# Minibinder changes against a DUF2187 domain-containing protein

The target is a DUF2187 domain-containing protein.

Target sequence: MKIGKIEIKEGDKIRFMIGIRIFIGTIKQITEYNDVIVEDLLGNIIAFKPRNAKFIQLLTEEEWNRILERYNQNKK

Starting minibinder: MSSYSEEELKKLREIAERLIKAVESGDKKEALKIFAELYLFLDKHPIQTEDKQPSPELIEVIDKVQDAIMNMNKLTGKSDDELIKEVEKLINQ

Predicted structure:
């Protein structure tokens, strides 16, 4: 699936923002209606349509690891 | 379709930094006011990427916003959804 010129697929790590909510996870499925299904760091399943997101970042391995480090340092 | 201006990024960073400082001081009322300010800013100034990865500058600002929100969650013991409900109550008064 393409978001503008960015190509995404199952297994990709992403960070995205809907309203003020920021989500981080792994793409589990992209539906035929262009819903992107993401499993977050806690195992929750989140669906979003890319054009409703205020921010979408396809994460490199380095970016993913840095975000995990921040998340673990700030773990509740 | 929109790209964010340098001024929008600067304002968003300013709000995030103020929220972090309010949270560090333990001032829950001030922190909630600034969180509401952040909520309203994002509602009126959508930040979108349309054709490419976000710039390093935007990524840095979003990192700051994320840190600010996580610190707010820790201070209050409330989820994003709970905080949003509180903000919506304040706005509707």
């Amino acid at each position: 699936m393409k978001i503008g010129k960015i190509e995404i697929k199952e297994g990709d790590k992403i960070r995205f923002m809907i309203g003020i909510r920021i989500f981080i996870g792994t793409i589990k499925q992209i539906t035929e209606y262009n819903d992107v299904i993401v499993e977050d760091l806690l195992g929750n399943i989140i669906a979003f349509k890319p054009r409703n997101a205020k921010f979408i970042q396809l994460l490199t391995e380095e970016e993913w690891n840095r975000i995990l480090e921040r998340y673990n340092q700030n773990k509740k | 379709m929109s790209s964010y201006s340098e001024e929008e990024l600067k304002k968003l960073r300013e709000i995030a930094e103020r929220l972090i400082k309010a949270v560090e001081s333990g001032d829950k009322k001030e922190a909630l006011k600034i969180f509401a300010e952040l909520y309203l800013f994002l509602d009126k100034h959508p930040i979108q990427t349309e054709d490419k990865q976000p710039s390093p500058e935007l990524i840095e600002v979003i990192d700051k916003v994320q840190d600010a929100i996580m610190n707010m969650n820790k201070l209050t013991g409330k989820s994003d959804d709970e905080l949003i409900k509180e903000v919506e109550k304040l706005i509707n008064q």

All structures and outcomes described here are computed predictions, and none has been measured experimentally.

## Mutant 1

Y39F + P46A + I59R is predicted to weaken binding greatly relative to the starting design, which remains the current lead. In the binder's second helix, Phe39 keeps the contact with target Ile20, although binder Leu38 loses it. Loop residue 46 grazes target Lys54 either way. In the third helix, Arg59 retains target Gln57 and adds a hydrogen bond to the target's Leu58 backbone and a salt bridge to its Glu63. These contacts do little to explain the decline.

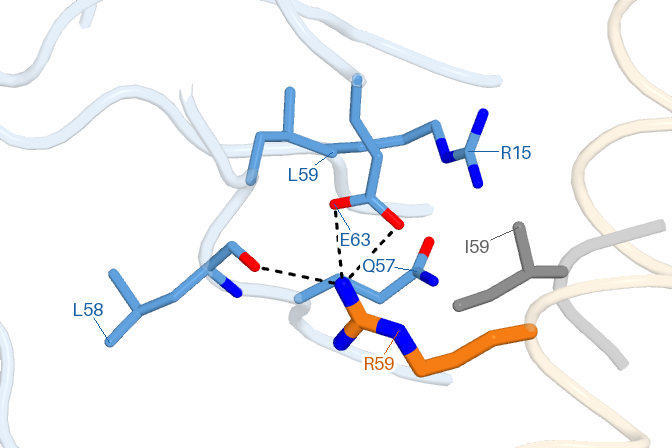
I59R near target Gln57, Leu58 and Glu63, with the old side chain gray, the new one orange and target residues blue. In every panel, a dashed line is a polar contact in that particular model; the text counts only contacts that most of the models share.

## Mutant 2

E8Q + L42F is superior by the score and becomes the current lead. Binder residue 8, in the first helix, stays off the interface. Phe42, in the second, keeps target Met17, gives up Ile20 in this model and gains a backbone hydrogen bond with Lys54. Binder His45 also bonds to that lysine, and binder Ile47 reaches target Arg51 and Asn52. The larger ring may help seat the following loop, though its effect is not isolated.

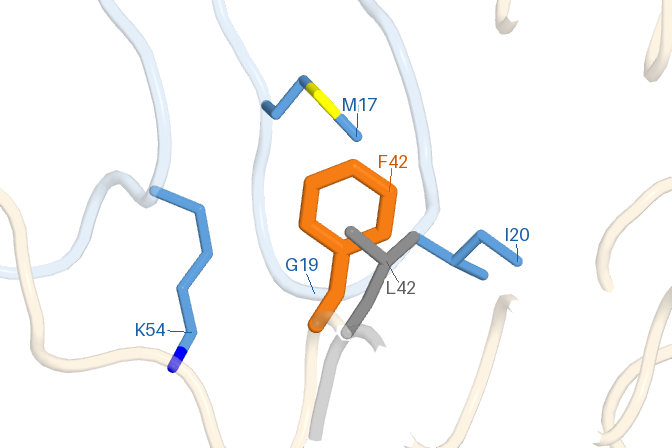
L42F beside target Met17, Ile20 and Lys54.

## Mutant 3

With Y4W + L38E + P54T, the modelled interaction gets much weaker, and no reliable binding arrangement emerges. In the current lead, binder Tyr4 hydrogen-bonds to the target's Lys54 backbone, binder Leu38 rests on target Ile20, and the loop's Pro54 covers target Phe55, Ile56 and Gln57. Placing a charge against isoleucine and loosening a proline-constrained loop are both plausible costs.

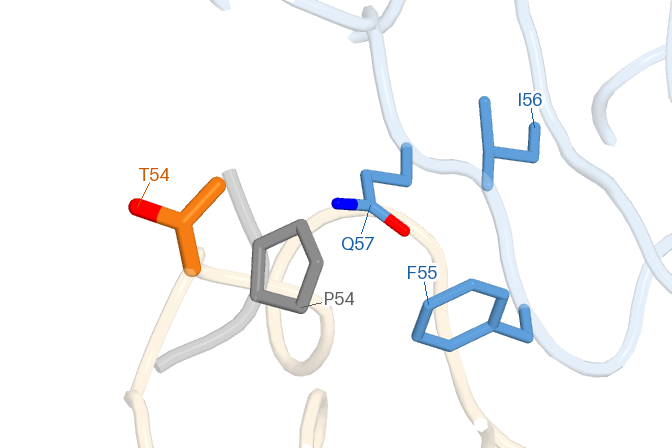
P54T overlaid on the earlier pose, near target Phe55, Ile56 and Gln57.

## Mutant 4

F35M + D43K is markedly inferior by the score. Both changes lie in the binder's second helix. Met35 loses the phenylalanine's contact with target Ile20, and Lys43 loses a marginal one with target Lys54. The backbone hydrogen bonds from binder Phe42 and His45 to that lysine also disappear. Removing the ring may unsettle the helix against the target's hydrophobic surface.

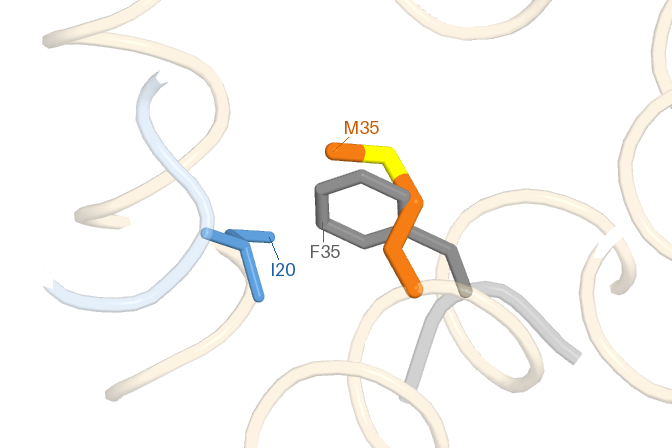
F35M near target Ile20.

## Mutant 5

Q48N + D51G + I69Y + N71L is predicted to strengthen binding, and all four changes enter the current lead. In the binder's loop, Asn48 trades contacts with target Ala53, Phe55 and Ile56 for one with Lys54. Gly51 keeps a backbone hydrogen bond to target Lys5, which needs no side chain. Binder Thr49 now pairs with the target's Lys54 backbone, while binder Ile47 settles on target Met17 and Phe55.

In the third helix, Tyr69 replaces simple packing on target Ile20 with a hydrogen bond to its backbone and contact with Ile22. Leu71 only brushes target Asn74. Either the reseated loop or the tyrosine could account for the gain.

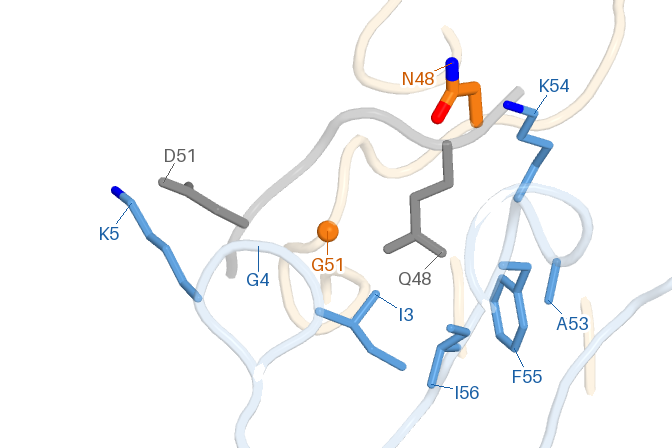
D51G and Q48N near target Lys5 and the stretch from Ala53 to Ile56.

## Mutant 6

F42K + I47V + E50A makes the modelled interaction far weaker. Binder Lys42 retains target Ile20 but loses Met17. In the loop, Val47 preserves contact with target Met17 and Phe55, and residue 50 remains peripheral. Exchanging an aromatic ring for a charge beside this hydrophobic patch is the likeliest cost, perhaps compounded by the smaller valine.

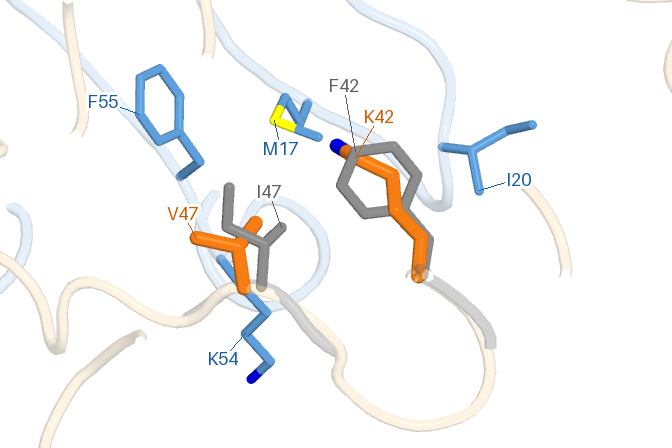
I47V and F42K near target Met17, Ile20 and Phe55.

## Mutant 7

L32F + I34A + D43K leaves predicted binding essentially unchanged and is not kept. None of these second-helix positions contacts the target consistently, before or after. The tolerance of D43K here points toward F35M as the problem in mutant 4, although the backgrounds differ.

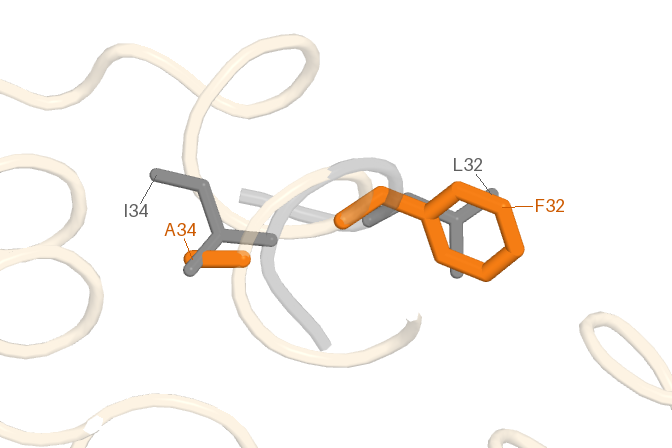
L32F and I34A, with no target residue close enough to draw.

## Mutant 8

T49S + P54T + D67L is predicted to weaken binding sharply. In the binder's loop, Ser49 touches target Lys54 without the threonine's hydrogen bonds, Thr54 keeps only target Phe55, and Ile47 leaves target Met17 and Phe55. In the third helix, Leu67 still meets target Arg70 but cannot form the aspartate's salt bridge. Both the shifted loop and the lost charge pair probably contribute.

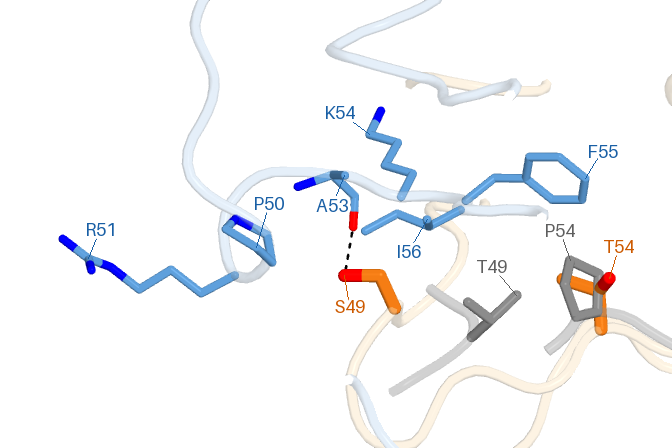
T49S and P54T near target Lys54, Phe55 and Ile56, with the old binder overlaid on the new pose.

## Mutant 9

I62K + D67L + Y69L + M70P is far inferior by the score, and the complex cannot be modelled with confidence. The changes replace third-helix residues that contact target Phe55, Arg70, Ile20 and Ile22, and Asn74, respectively. Proline may distort the helix and lysine suits a phenylalanine surface poorly, but the causes cannot be separated.

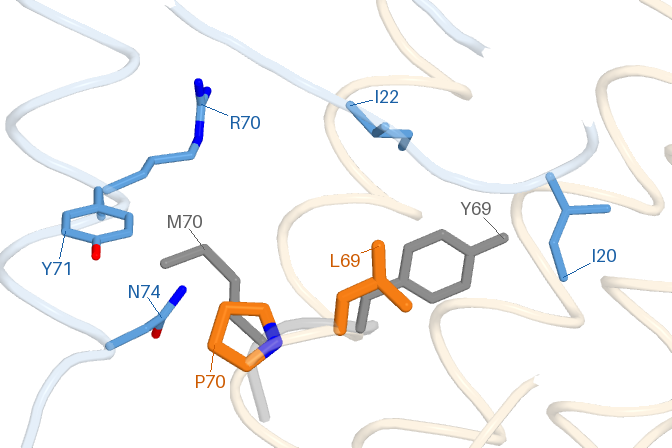
Y69L and M70P overlaid on the earlier pose, near target Ile20, Ile22 and Asn74.

## Mutant 10

For G51Y + Q66F + I84W, the modelled interaction gets considerably weaker. Binder Tyr51 reaches target Ile3, Pro50 and Arg51 but abandons the backbone pairing with Lys5, and binder Thr49 loses its bonds to target Lys54. Phe66, in the third helix, adds target Ile24 and Ile67 while forfeiting the hydrogen bond to Arg15. Trp84, in the fourth, keeps target Ile20 and Arg21. Extra packing apparently fails to compensate for the lost hydrogen bonds.

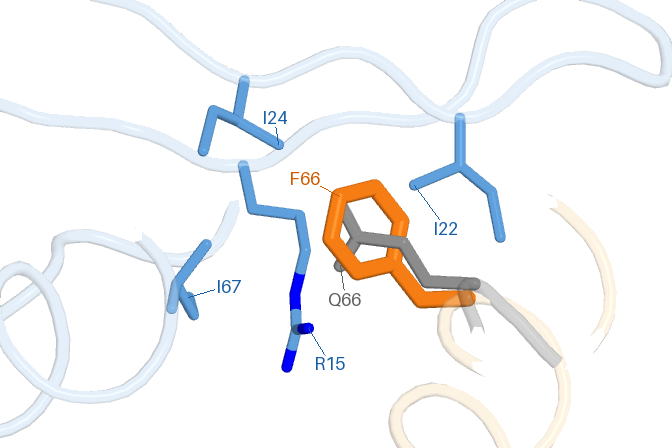
Q66F among target Arg15, Ile22, Ile24 and Ile67.

## Mutant 11

P54L + I62L + V65I + Y69F is predicted to weaken binding severely, leaving no dependable model of the complex. The changes look mild, yet they alter binder residues lying against target Phe55 and Ile22. Leu54 also lacks proline's backbone constraint, and Phe69 lacks the hydroxyl that presumably bonds to target Ile20. Hydrophobicity alone seems insufficient here.

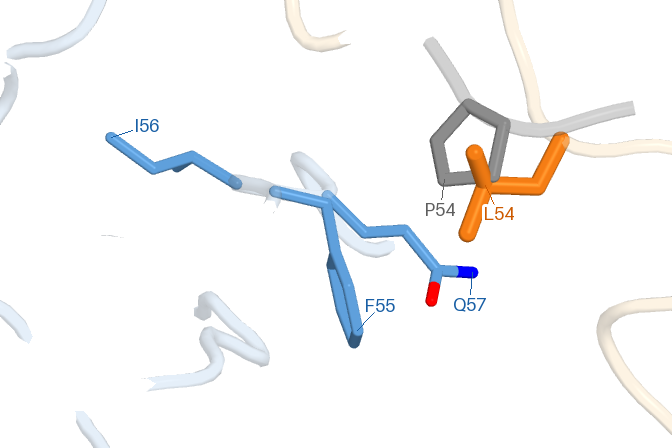
P54L beside target Phe55, Ile56 and Gln57.

## Mutant 12

V23A + F42L + N48Q is inferior by the score. Binder residue 23, in the first helix, is away from the target, and the other two changes restore starting residues. Leu42 keeps target Ile20 but loses Met17, while Gln48 makes only glancing contact with target Lys54. This is consistent with a preference for Phe42, Asn48 or both.

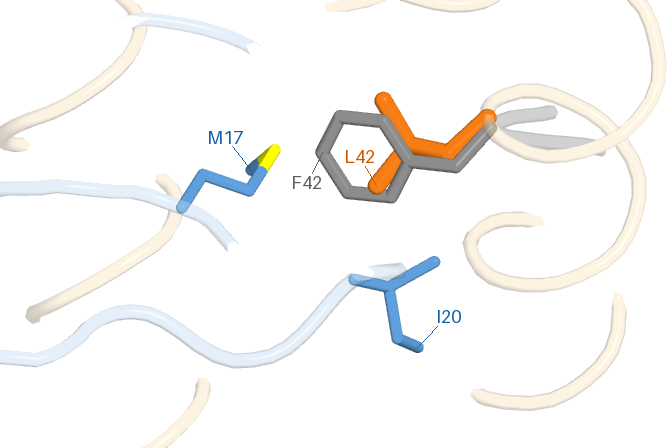
F42L near target Met17 and Ile20.

## Mutant 13

With M1S + L32F + K64V, the modelled interaction gets stronger, and the mutant becomes the current lead. The changes sit at the binder's N-terminus and in its second and third helices, and none makes lasting contact with the target. Binder Ile62 gains target Arg15, but it also does so in several inferior mutants, so the contacts leave this improvement unexplained.

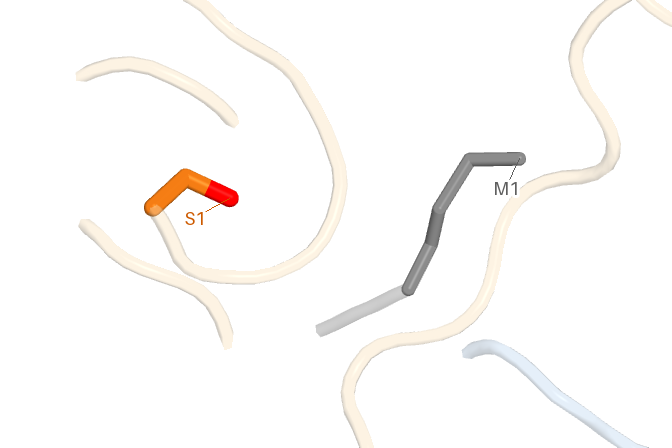
M1S, with the old binder overlaid on the new pose and no target residue close enough to draw.

## Mutant 14

F42I + P54I + Q66Y is substantially inferior by the score. Binder Ile42 preserves contact with target Met17 and Ile20. Ile54 loses target Ile56, and neighbouring binder Gln53 loses target Gln57 and the Leu58 backbone. Tyr66 stays on target Ile22 and Ile24 without bonding to Arg15. Loop displacement and the missing arginine bond are again plausible causes.

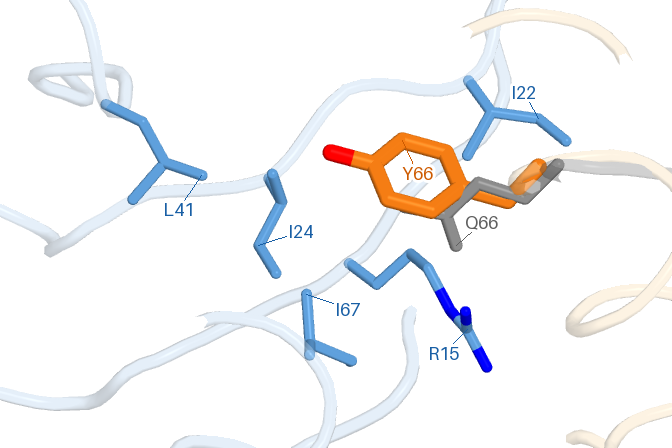
Q66Y near target Arg15, Ile22 and Ile24.

## Mutant 15

P54N + I62A + Q66F + Y69I is predicted to weaken binding by a wide margin. Binder Asn54 exchanges the proline's broad packing for a hydrogen bond to the target's Ile56 backbone. Ala62 keeps target Phe55 but loses Arg15, while Phe66 and Ile69 give up their hydrogen bonds to target Arg15 and Ile20. Binder Ile47 also leaves its hydrophobic partners, suggesting a disturbance across both loop and helix.

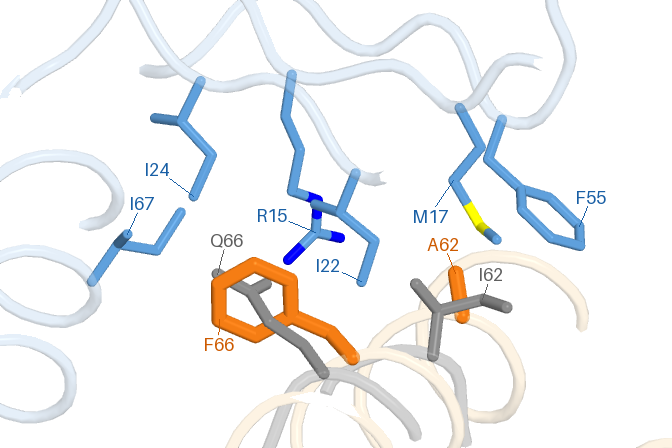
Q66F and I62A near target Arg15, Ile22, Ile24 and Phe55.

## Mutant 16

N48E + I59L + V87L weakens the modelled interaction. Binder Glu48 loses target Lys54 despite their opposite charges, and binder Thr49 loses its backbone pairing with that lysine. Leu59 keeps target Gln57, and residue 87, in the fourth helix, stays off the interface. Loop geometry may matter more at position 48 than charge complementarity.

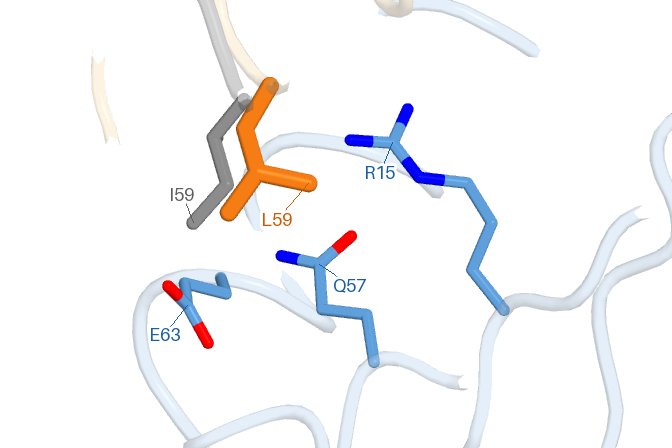
I59L near target Arg15, Gln57 and Glu63.

## Mutant 17

E24K + D43K + M70V is superior by the score and takes over as the current lead. Neither new lysine engages the target. In the binder's third helix, Val70 keeps target Tyr71 and Asn74 and adds Lys75. Nearby, binder Asp67 gains a hydrogen bond to target Asn74, and binder Asp63 comes against target Arg70. The compact valine may let the two helices fit more closely, although the shift in surface charge could also contribute.

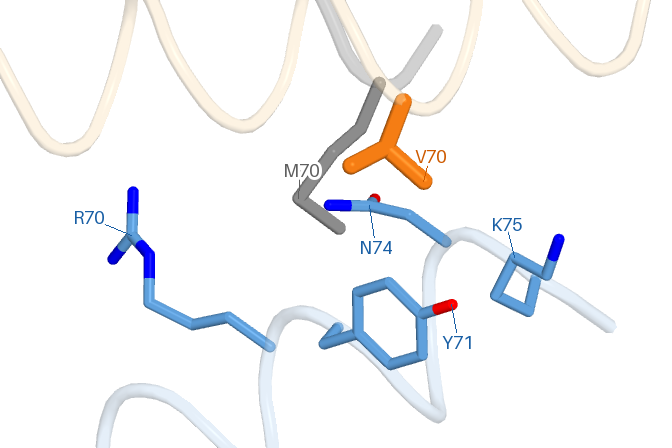
M70V against target Tyr71, Asn74 and Lys75.

## Mutant 18

N48H + D67E is predicted to weaken binding greatly. Binder His48 only skims target Lys54. Glu67 retains the negative charge yet loses both the salt bridge to target Arg70 and the hydrogen bond to Asn74. Aspartate's shorter reach appears to suit this site, though the loop change may share responsibility.

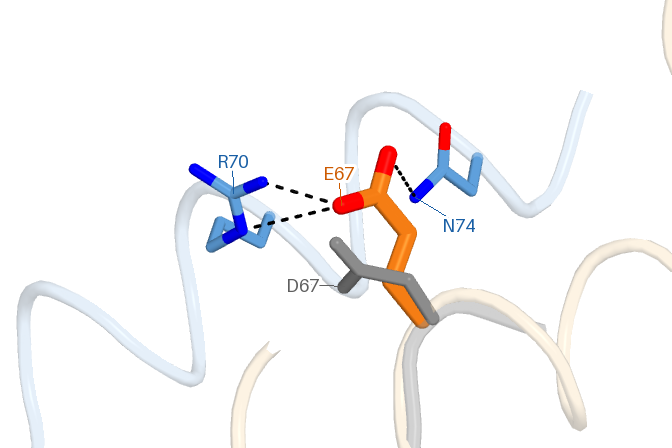
D67E near target Arg70 and Asn74.

## Mutant 19

Under D67G + K74H, the modelled interaction gets much weaker, so the current lead stands. Binder Gly67 has no side chain to bond with target Arg70 or Asn74, and glycine may also loosen the third helix. His74 loses the lysine's hydrogen bonds to the target's Lys75 and Lys76 backbone. Binder Asp63 switches its salt bridge from target Arg66 to Arg70, apparently without offsetting these losses.

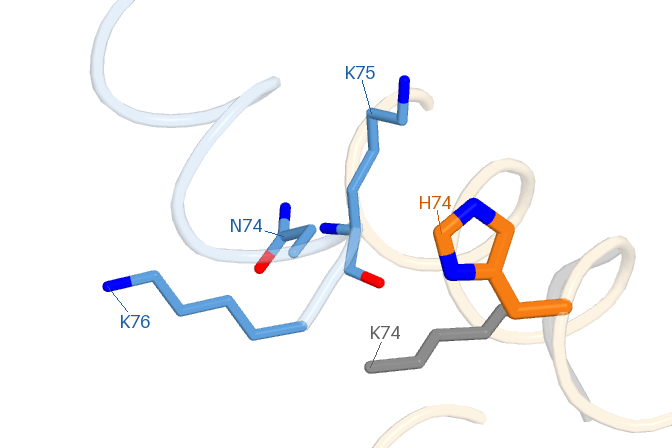
K74H near target Asn74, Lys75 and Lys76.

## Final design and target preferences

The best design is mutant 17, which also carries the changes from mutants 2, 5 and 13. It is far superior to the start by the score, and its interface is predicted with confidence.

Final sequence: SSSYSEEQLKKLREIAERLIKAVKSGDKKEAFKIFAELYLFFKKHPINTEGKQPSPELIEVIDVVQDAYVLMNKLTGKSDDELIKEVEKLINQ

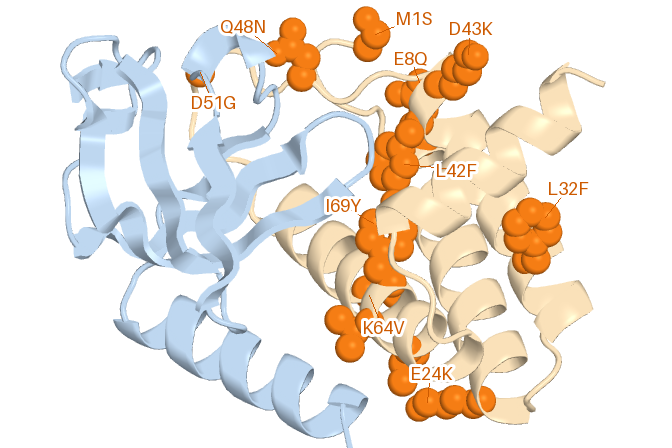
The final complex, with the target pale blue, the binder pale orange and side chains that differ from the start shown as orange spheres.

Because every mutant combines changes, preferences at single positions remain inferences. The predictions favor hydrophobic cover for target Met17, Ile20, Ile22 and Phe55, supplied by binder Tyr39, Phe42, Ile47, Leu58, Ile62, Val65, Tyr69 and Ile84. They also favor a binder loop that pairs with the target's backbone through Thr49, Gly51 and Gln53, with asparagine at position 48 and proline at 54.

Along the binder's third helix, the preferred side chains have specific polar partners: Asp63 and Gln66 for target Arg15, Asp67 for target Arg70 and Asn74, and Tyr69 and Lys74 for the target's backbone. Compact Val70 fits against the target's last helix, and binder Asp81 pairs with target Arg21.

The predictions argue against charges facing the hydrophobic patch, aromatic rings at binder positions 51 and 66, and proline or glycine within the third helix. Every mutant replacing binder Phe42, Pro54, Asp67 or Tyr69 is inferior by the score, even when the replacement is chemically similar.